# Designing a minibinder against precorrin-2 dehydrogenase

This site on precorrin-2 dehydrogenase from Bacillota sets a patch of leucines among acidic, basic and other polar side chains. A binder must cover the greasy surface while compensating any polar groups that it cuts off from water.

Target sequence: MMTPLLFNLKNKKALVVGGGKVAARRIVILLENGMQVIAVSPDFSEGIIKTENNQLTLIYASYHKDQLADIDLAVAATDNRALNGQIKKDCQAQKIWCNRVDDPDDSDFIFPSVIRRGDLTLSVCTEGASPFLTKQIVAELAEHYDDSYTEKTALLRLLRQAVLAGDGSPNEKTAELKALSRCSNAELRSKLGK

Starting binder: SEEDREHLRRVRELMRRYRRIRRELRALESFTEEDEQMLRAILRFLRQVARAKENREENLEVAELFLNFAQRVLRAVEEADERRRQ

Structure prediction before any mutation:
Amino acid sequence: MMTPLLFNLKNKKALVVGGGKVAARRIVILLENGMQVIAVSPDFSEGIIKTENNQLTLIYASYHKDQLADIDLAVAATDNRALNGQIKKDCQAQKIWCNRVDDPDDSDFIFPSVIRRGDLTLSVCTEGASPFLTKQIVAELAEHYDDSYTEKTALLRLLRQAVLAGDGSPNEKTAELKALSRCSNAELRSKLGK
Amino acid sequence: SEEDREHLRRVRELMRRYRRIRRELRALESFTEEDEQMLRAILRFLRQVARAKENREENLEVAELFLNFAQRVLRAVEEADERRRQ
């Protein structure tokens, strides 16, 4: 039903309709992904107002479908279910993908739980079957794949370039790369110092 | 915050060192595409360190190791260029 894809959203434009805590969380995620974000609401929570990012534009207004012009993605994050449904219908008419925060089944995309450790991305989704199971699995993965993986993925990336640049048959390079993936961070650091 | 400013100051010092190494490497005739990929990997990590809220000190130590490695590559490429001139 839902297909996991990784999108490069840098410099794409998002419209977030809503000014509450859910809208705030969506705005932060979209900004962290490098999007230009236009947020529309009569009022905004303090968390949104205090967000300092030159890619965020706040419009103190009610939603109007003309605000969808030149938008790549939309998030309907109001506390009004009928309005969120109307935003989805307007998006569908304009072929804009829309997330309804109140109805994942009527959404073109959803925001799964995400763990990031440098170049490592882990994502967990039960499609609404159990938010508690999702939270449990995320906690277990975050503990197992801790912040040392930021360093590990960076070390592996750099050492991969060194292996590929070296003198070896393709088979020897493949074996060396496989062996690197099994090394501890201390072992990887040592290989870099030699 | 004051911690964030100090962190970014330290990252800027590492970035200046990175740019110096990159400039010197790119000027050498024996510079290769593999050397360019190494430089890209280091820059990618420095950007991650700049944005990080966790493990800042450990990540700065690893960034130093990356730059020390790049410095050794620079010396090797310089030696290769010197051998060509002789």

All structures and binding outcomes here are computed, with no affinity measurements behind them. The binder has 86 residues, so every residue numbered above 100 belongs to the target. Each variant makes one substitution in the current lead, initially the starting design.

1. Leu65→Gln changes a helix 3 residue that rests against the target's Arg189. The result is a large predicted loss. No reliable binding arrangement emerges, perhaps because an amide suits arginine's hydrocarbon stem less well than leucine does.

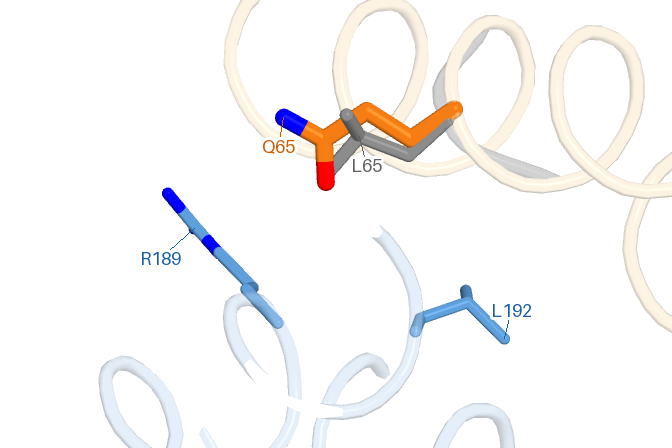
Leu65→Gln overlaid on the earlier pose near Arg189 and Leu192, with the old side chain gray, the new one orange and target residues blue. Throughout, dashed lines are the polar contacts of just the one model drawn; only those that persist from model to model count as bonds in the text.

2. Arg72→His replaces a helix 3 side chain that hydrogen-bonds to the backbone of Leu192. The variant is predicted to bind far more weakly. Its placement is uncertain, but histidine may be too short to reach that backbone.

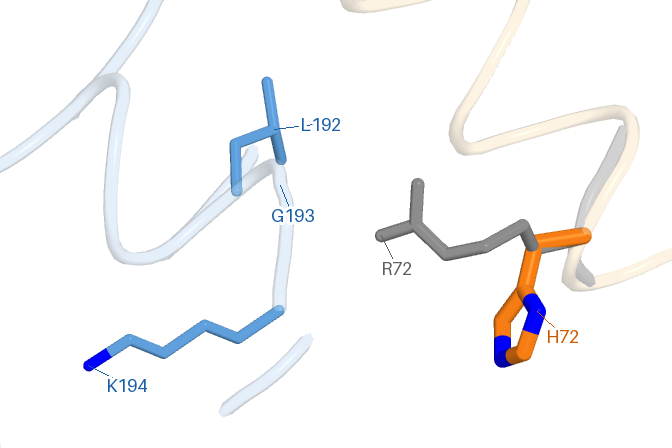
Arg72→His overlaid on the earlier pose, beside target Leu192, Gly193 and Lys194.

3. Arg44→His alters a helix 2 residue that forms a salt bridge with Asp119 and lies against the similarly charged Arg157. This is predicted to weaken binding. The complex is poorly defined; histidine plausibly gives up the bridge without offering enough in return.

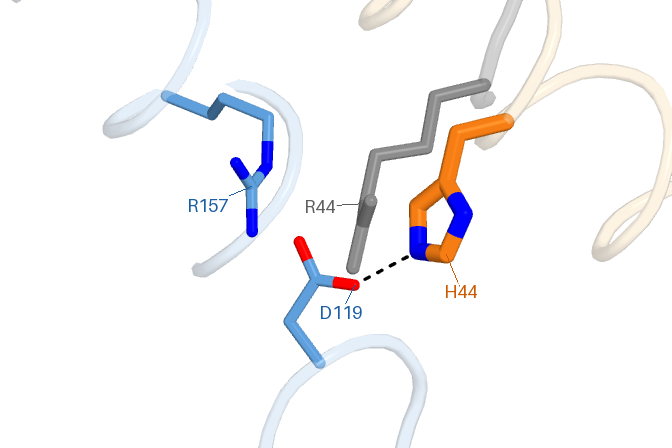
Arg44→His with target Asp119 and Arg157.

4. Arg72→Met again replaces the hydrogen-bond donor to Leu192's backbone. It is predicted to be very harmful, and no convincing complex forms. Methionine is long but cannot donate that bond, suggesting that the position needs both reach and a donor.

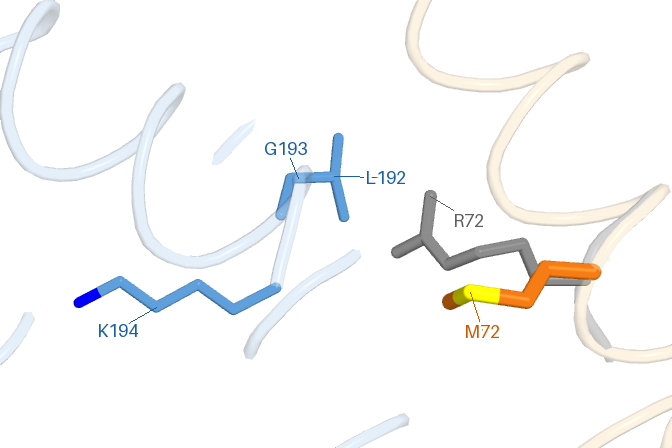
Arg72→Met superimposed on the earlier pose, near target Leu192, Gly193 and Lys194.

5. Ala41→Ser adds a hydroxyl to a helix 2 residue touching Arg157 and Leu158. A predicted gain makes this the current lead. Serine stays against Arg157 and trades the Leu158 contact for a hydrogen bond to Gln161, while the binder's Val62 picks up Arg189. A small polar group probably suits this border of the leucine patch.

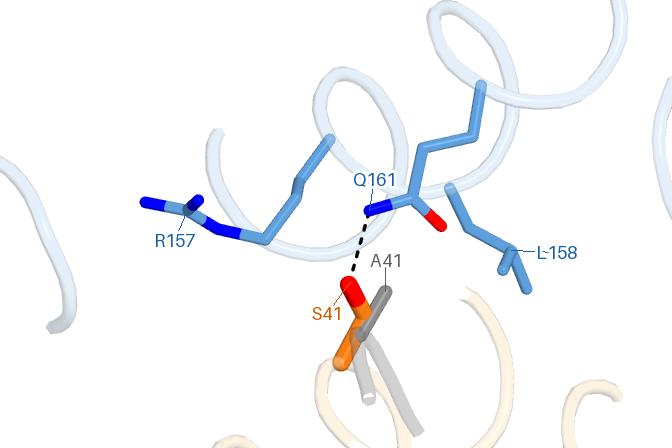
Ala41→Ser with target Arg157, Leu158 and Gln161.

6. Phe45→Leu removes a helix 2 ring lying across Thr150, Glu151 and Ala154. Predicted binding is much weaker, and the binder cannot be placed reliably. Leucine is also hydrophobic, so the ring's breadth and flat shape seem to matter.

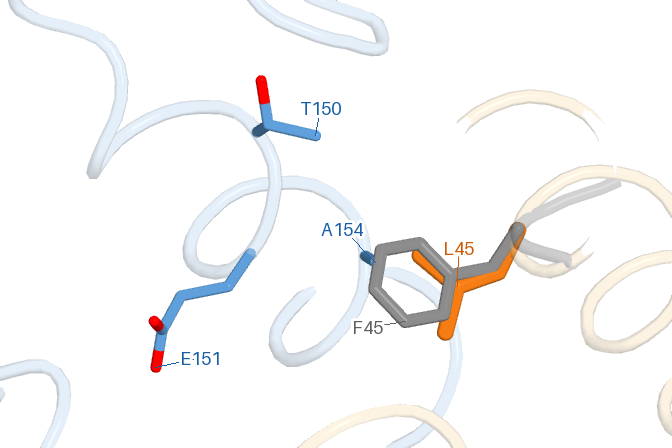
Phe45→Leu overlaid on the earlier pose, with target Thr150, Glu151 and Ala154.

7. Phe69→His exchanges rings where helix 3 meets Leu158 and Leu192. The variant is predicted to bind far more tightly and becomes the current lead. Histidine keeps both leucine contacts and hydrogen-bonds to Gln161, so it likely serves the nonpolar patch and its polar edge together. The binder also shifts, which may contribute: Asp35 now hydrogen-bonds to Gln161, and Gln37 to Arg157. Meanwhile Ser41 loses its Gln161 bond and its packing against Arg157, and Arg44 sits less closely against Asp119.

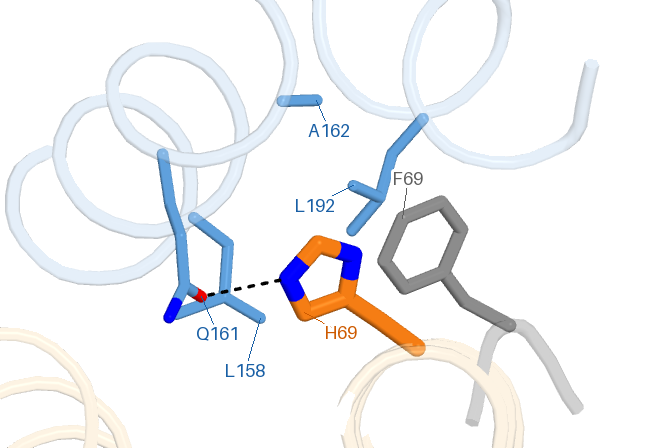
Phe69→His with target Leu158, Gln161, Ala162 and Leu192.

8. Leu65→Tyr enlarges a residue now touching both Arg189 and Leu192. A large predicted loss follows, with no dependable model of the complex. Taken with the glutamine result, this suggests a preference for a medium-sized, nonpolar side chain.

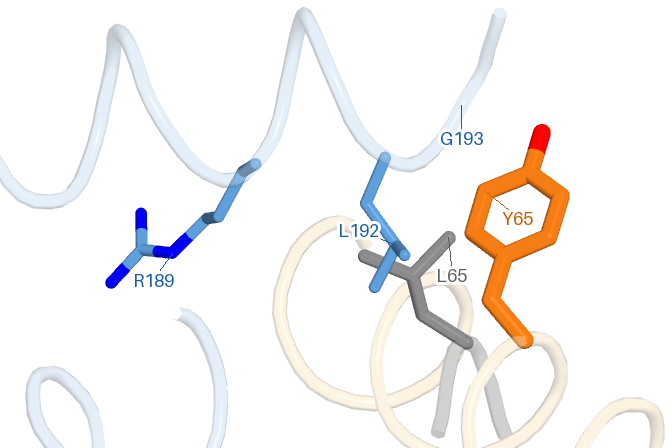
Leu65→Tyr with target Arg189, Leu192 and Gly193.

9. Arg44→Tyr replaces the arginine that touches Gly118 and still pairs with Asp119. The substitution is predicted to strengthen binding and is carried forward. Tyrosine lies against both of these loop residues, and the binder's Arg40 ends up near Arg157. The broad ring may cover the loop well enough to repay the lost salt bridge, as the smaller histidine apparently could not in the starting design.

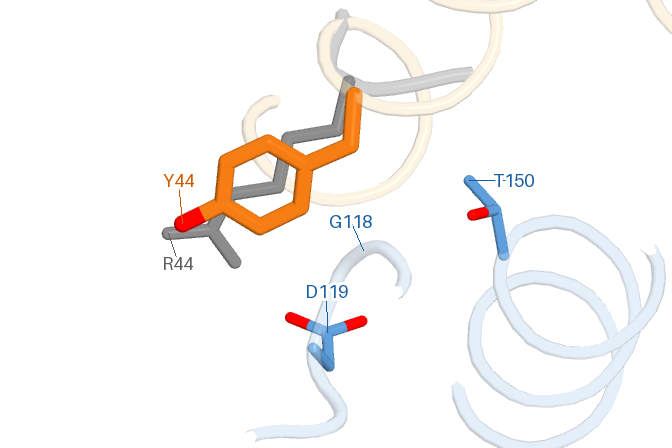
Arg44→Tyr with target Gly118, Asp119 and Thr150.

10. Glu58→Tyr changes a helix 3 residue that now forms a salt bridge with Arg189. This variant is predicted to bind more weakly. Tyrosine touches and hydrogen-bonds to Glu151 and Arg189, and Ser41 regains packing against Arg157, but Val62 loses Arg189. The new contacts seem worth less than the charge pair and packing they displace.

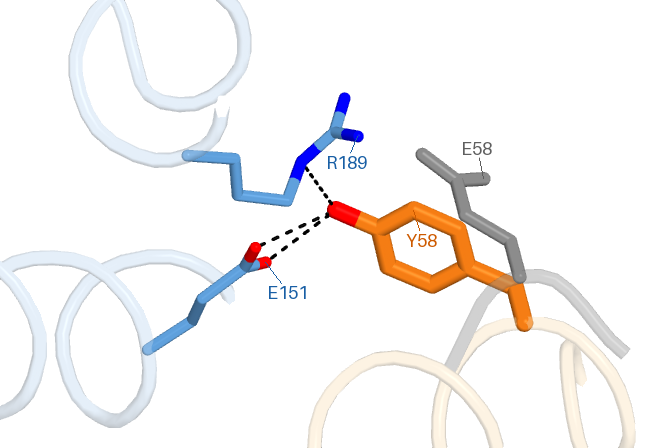
Glu58→Tyr with target Glu151 and Arg189.

11. Arg40→Asp reverses a positive charge on helix 2 close to Arg157. The predicted loss is large, leaving no trustworthy pose. The contacts do not explain this, since simple electrostatics would favor the substitution.

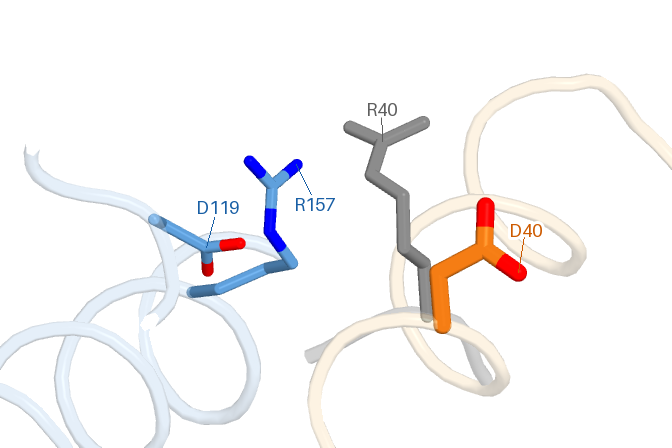
Arg40→Asp with target Asp119 and Arg157.

12. Gln37→Ala trims a helix 2 side chain that touches and hydrogen-bonds to Arg157. It is predicted to be harmless, though without benefit, so the current lead keeps glutamine. Alanine still touches Arg157, implying that the hydrogen bond adds little, perhaps because water can replace it.

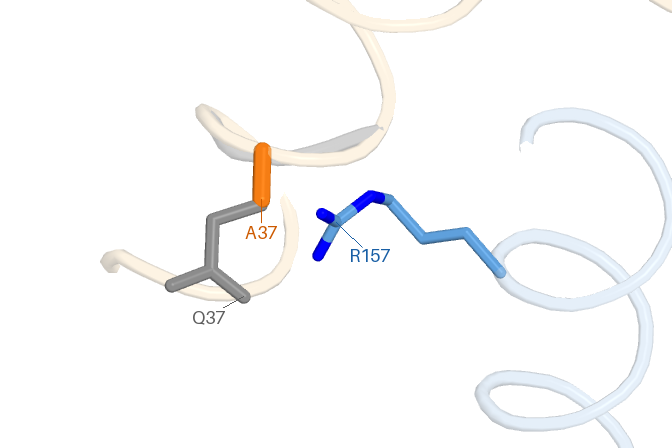
Gln37→Ala with target Arg157.

13. Val62→Tyr puts a ring where helix 3 contacts Glu151 and Arg189. This is predicted to weaken binding sharply. No clear arrangement results, and tyrosine probably overfills the space that valine occupies.

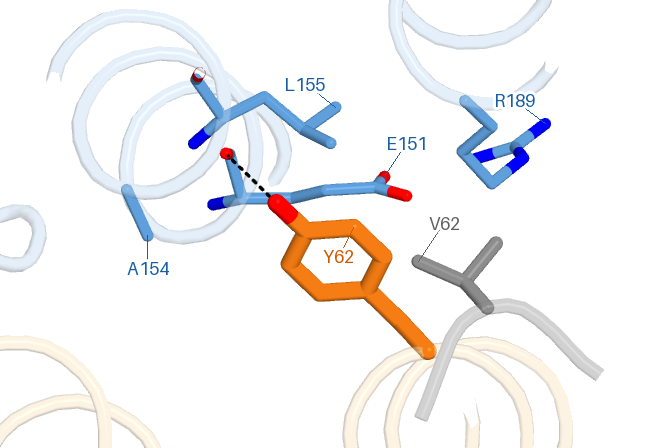
Val62→Tyr with target Glu151, Ala154, Leu155 and Arg189.

14. Ile42→Leu moves a methyl branch in a helix 2 residue touching Leu158. The substitution is predicted to be very harmful, and the binder's position becomes uncertain. Size and hydrophobicity hardly change, so shape is the likely issue, either at the interface or within the binder.

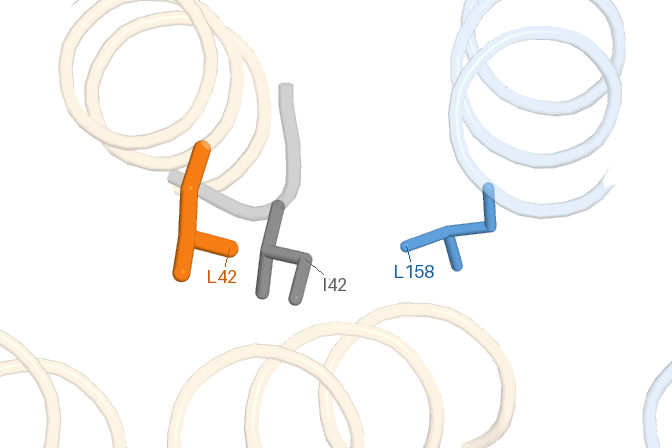
Ile42→Leu with target Leu158.

15. Gln48→Arg alters a helix 2 residue that lies against Asp147 and Thr150, hydrogen-bonding to the threonine and to the aspartate's backbone. The outcome is a predicted loss. Arginine touches both and forms a salt bridge with Asp147, which apparently does not make up for the original bonds and the cost of confining a long, charged chain.

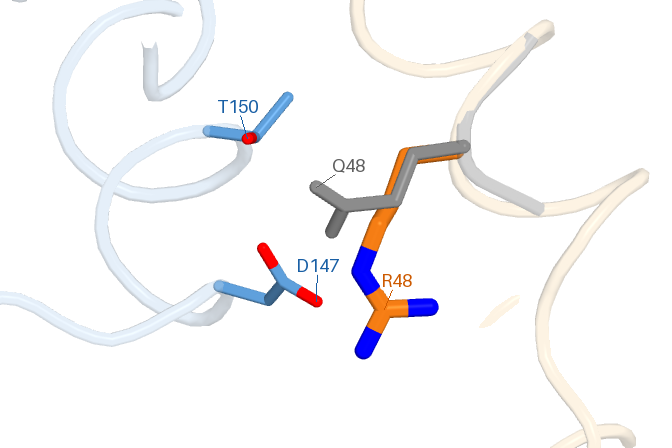
Gln48→Arg with target Asp147 and Thr150.

16. Phe66→Met replaces the helix 3 ring nestled among Ala154, Leu155, Leu158 and Leu192. Predicted binding is essentially unchanged, and phenylalanine stays. Methionine reaches all but Leu192, while Phe45 loses Thr150 and Leu65 loses Leu192. A flexible hydrophobic chain appears to fill this patch adequately.

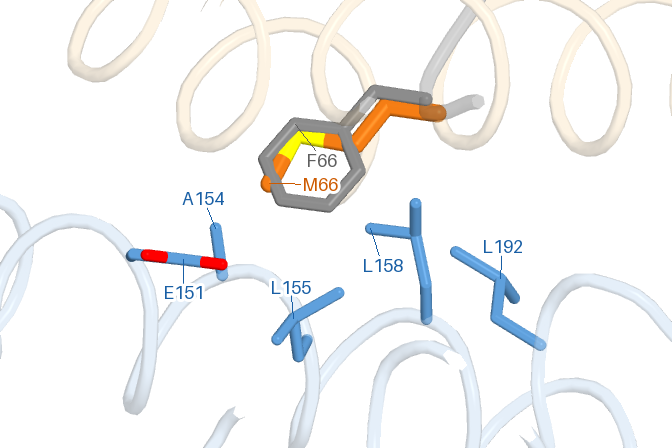
Phe66→Met with target Ala154, Leu155, Leu158 and Leu192.

17. Gln48→Tyr replaces the amide bonded to Thr150 and the Asp147 backbone. The predicted effect is neutral, so the current lead stands. Tyrosine touches both without those bonds, and Ser41 gains packing against Arg157. An uncharged ring may compensate through surface contact better than arginine does.

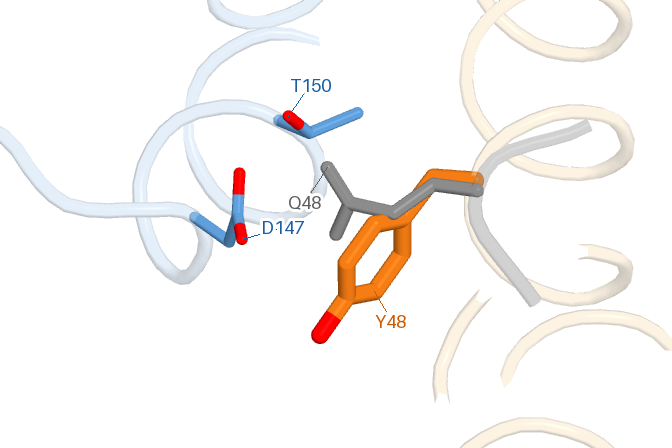
Gln48→Tyr with target Asp147 and Thr150.

18. Ser41→Phe enlarges a residue that, in the current lead, touches Ala154 and hydrogen-bonds to Asp119 and Arg157. Far weaker binding is predicted, with no credible bound arrangement. The ring cannot make those bonds and probably crowds a space that admits alanine or serine.

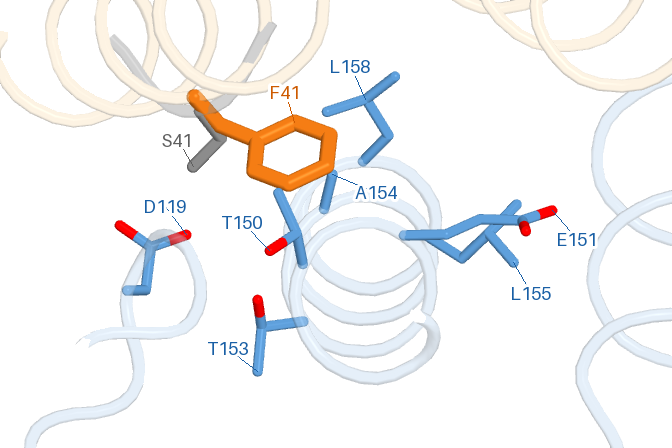
Ser41→Phe overlaid on the earlier pose, with target residues including Asp119, Ala154 and Leu158.

The best design overall carries Ala41→Ser, Phe69→His and Arg44→Tyr. Its interface is modelled with confidence, and it is predicted to bind far more tightly than the start.

Final binder: SEEDREHLRRVRELMRRYRRIRRELRALESFTEEDEQMLRSILYFLRQVARAKENREENLEVAELFLNHAQRVLRAVEEADERRRQ

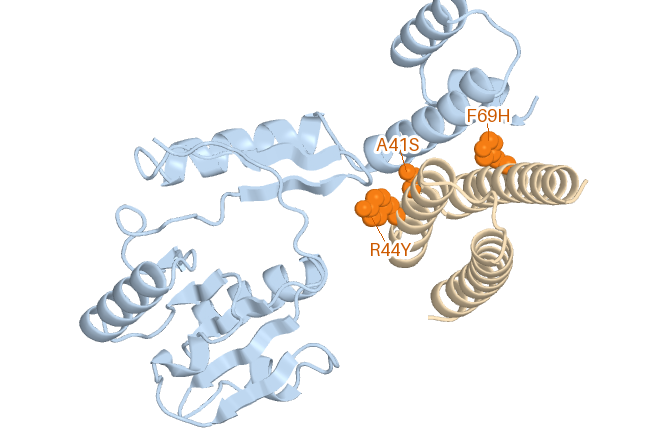
The final complex, with the target pale blue, the binder pale orange and side chains that differ from the start as orange spheres.

Against this target, the predictions favor a closely fitted hydrophobic center, with the binder's Ile42, Leu65 and either phenylalanine or methionine at 66 covering the target's leucines. Alongside it they favor a broad ring at 45 and compact valine at 62. Where nonpolar surface meets polar groups, they prefer histidine at 69 to span the leucines and Gln161, a small hydroxyl at 41, and tyrosine at 44 over the Gly118–Asp119 loop.

Around the rim, the models favor keeping Arg72 for the Leu192 backbone, Glu58 for Arg189, and uncharged glutamine or tyrosine at 48, while position 37 tolerates alanine. They disfavor bulky rings at 41, 62 and 65, glutamine at 65, leucine at 42 or 45, and aspartate at 40. An added salt bridge or hydrogen bond does not by itself bring a predicted gain, and has to be weighed against the contacts it replaces.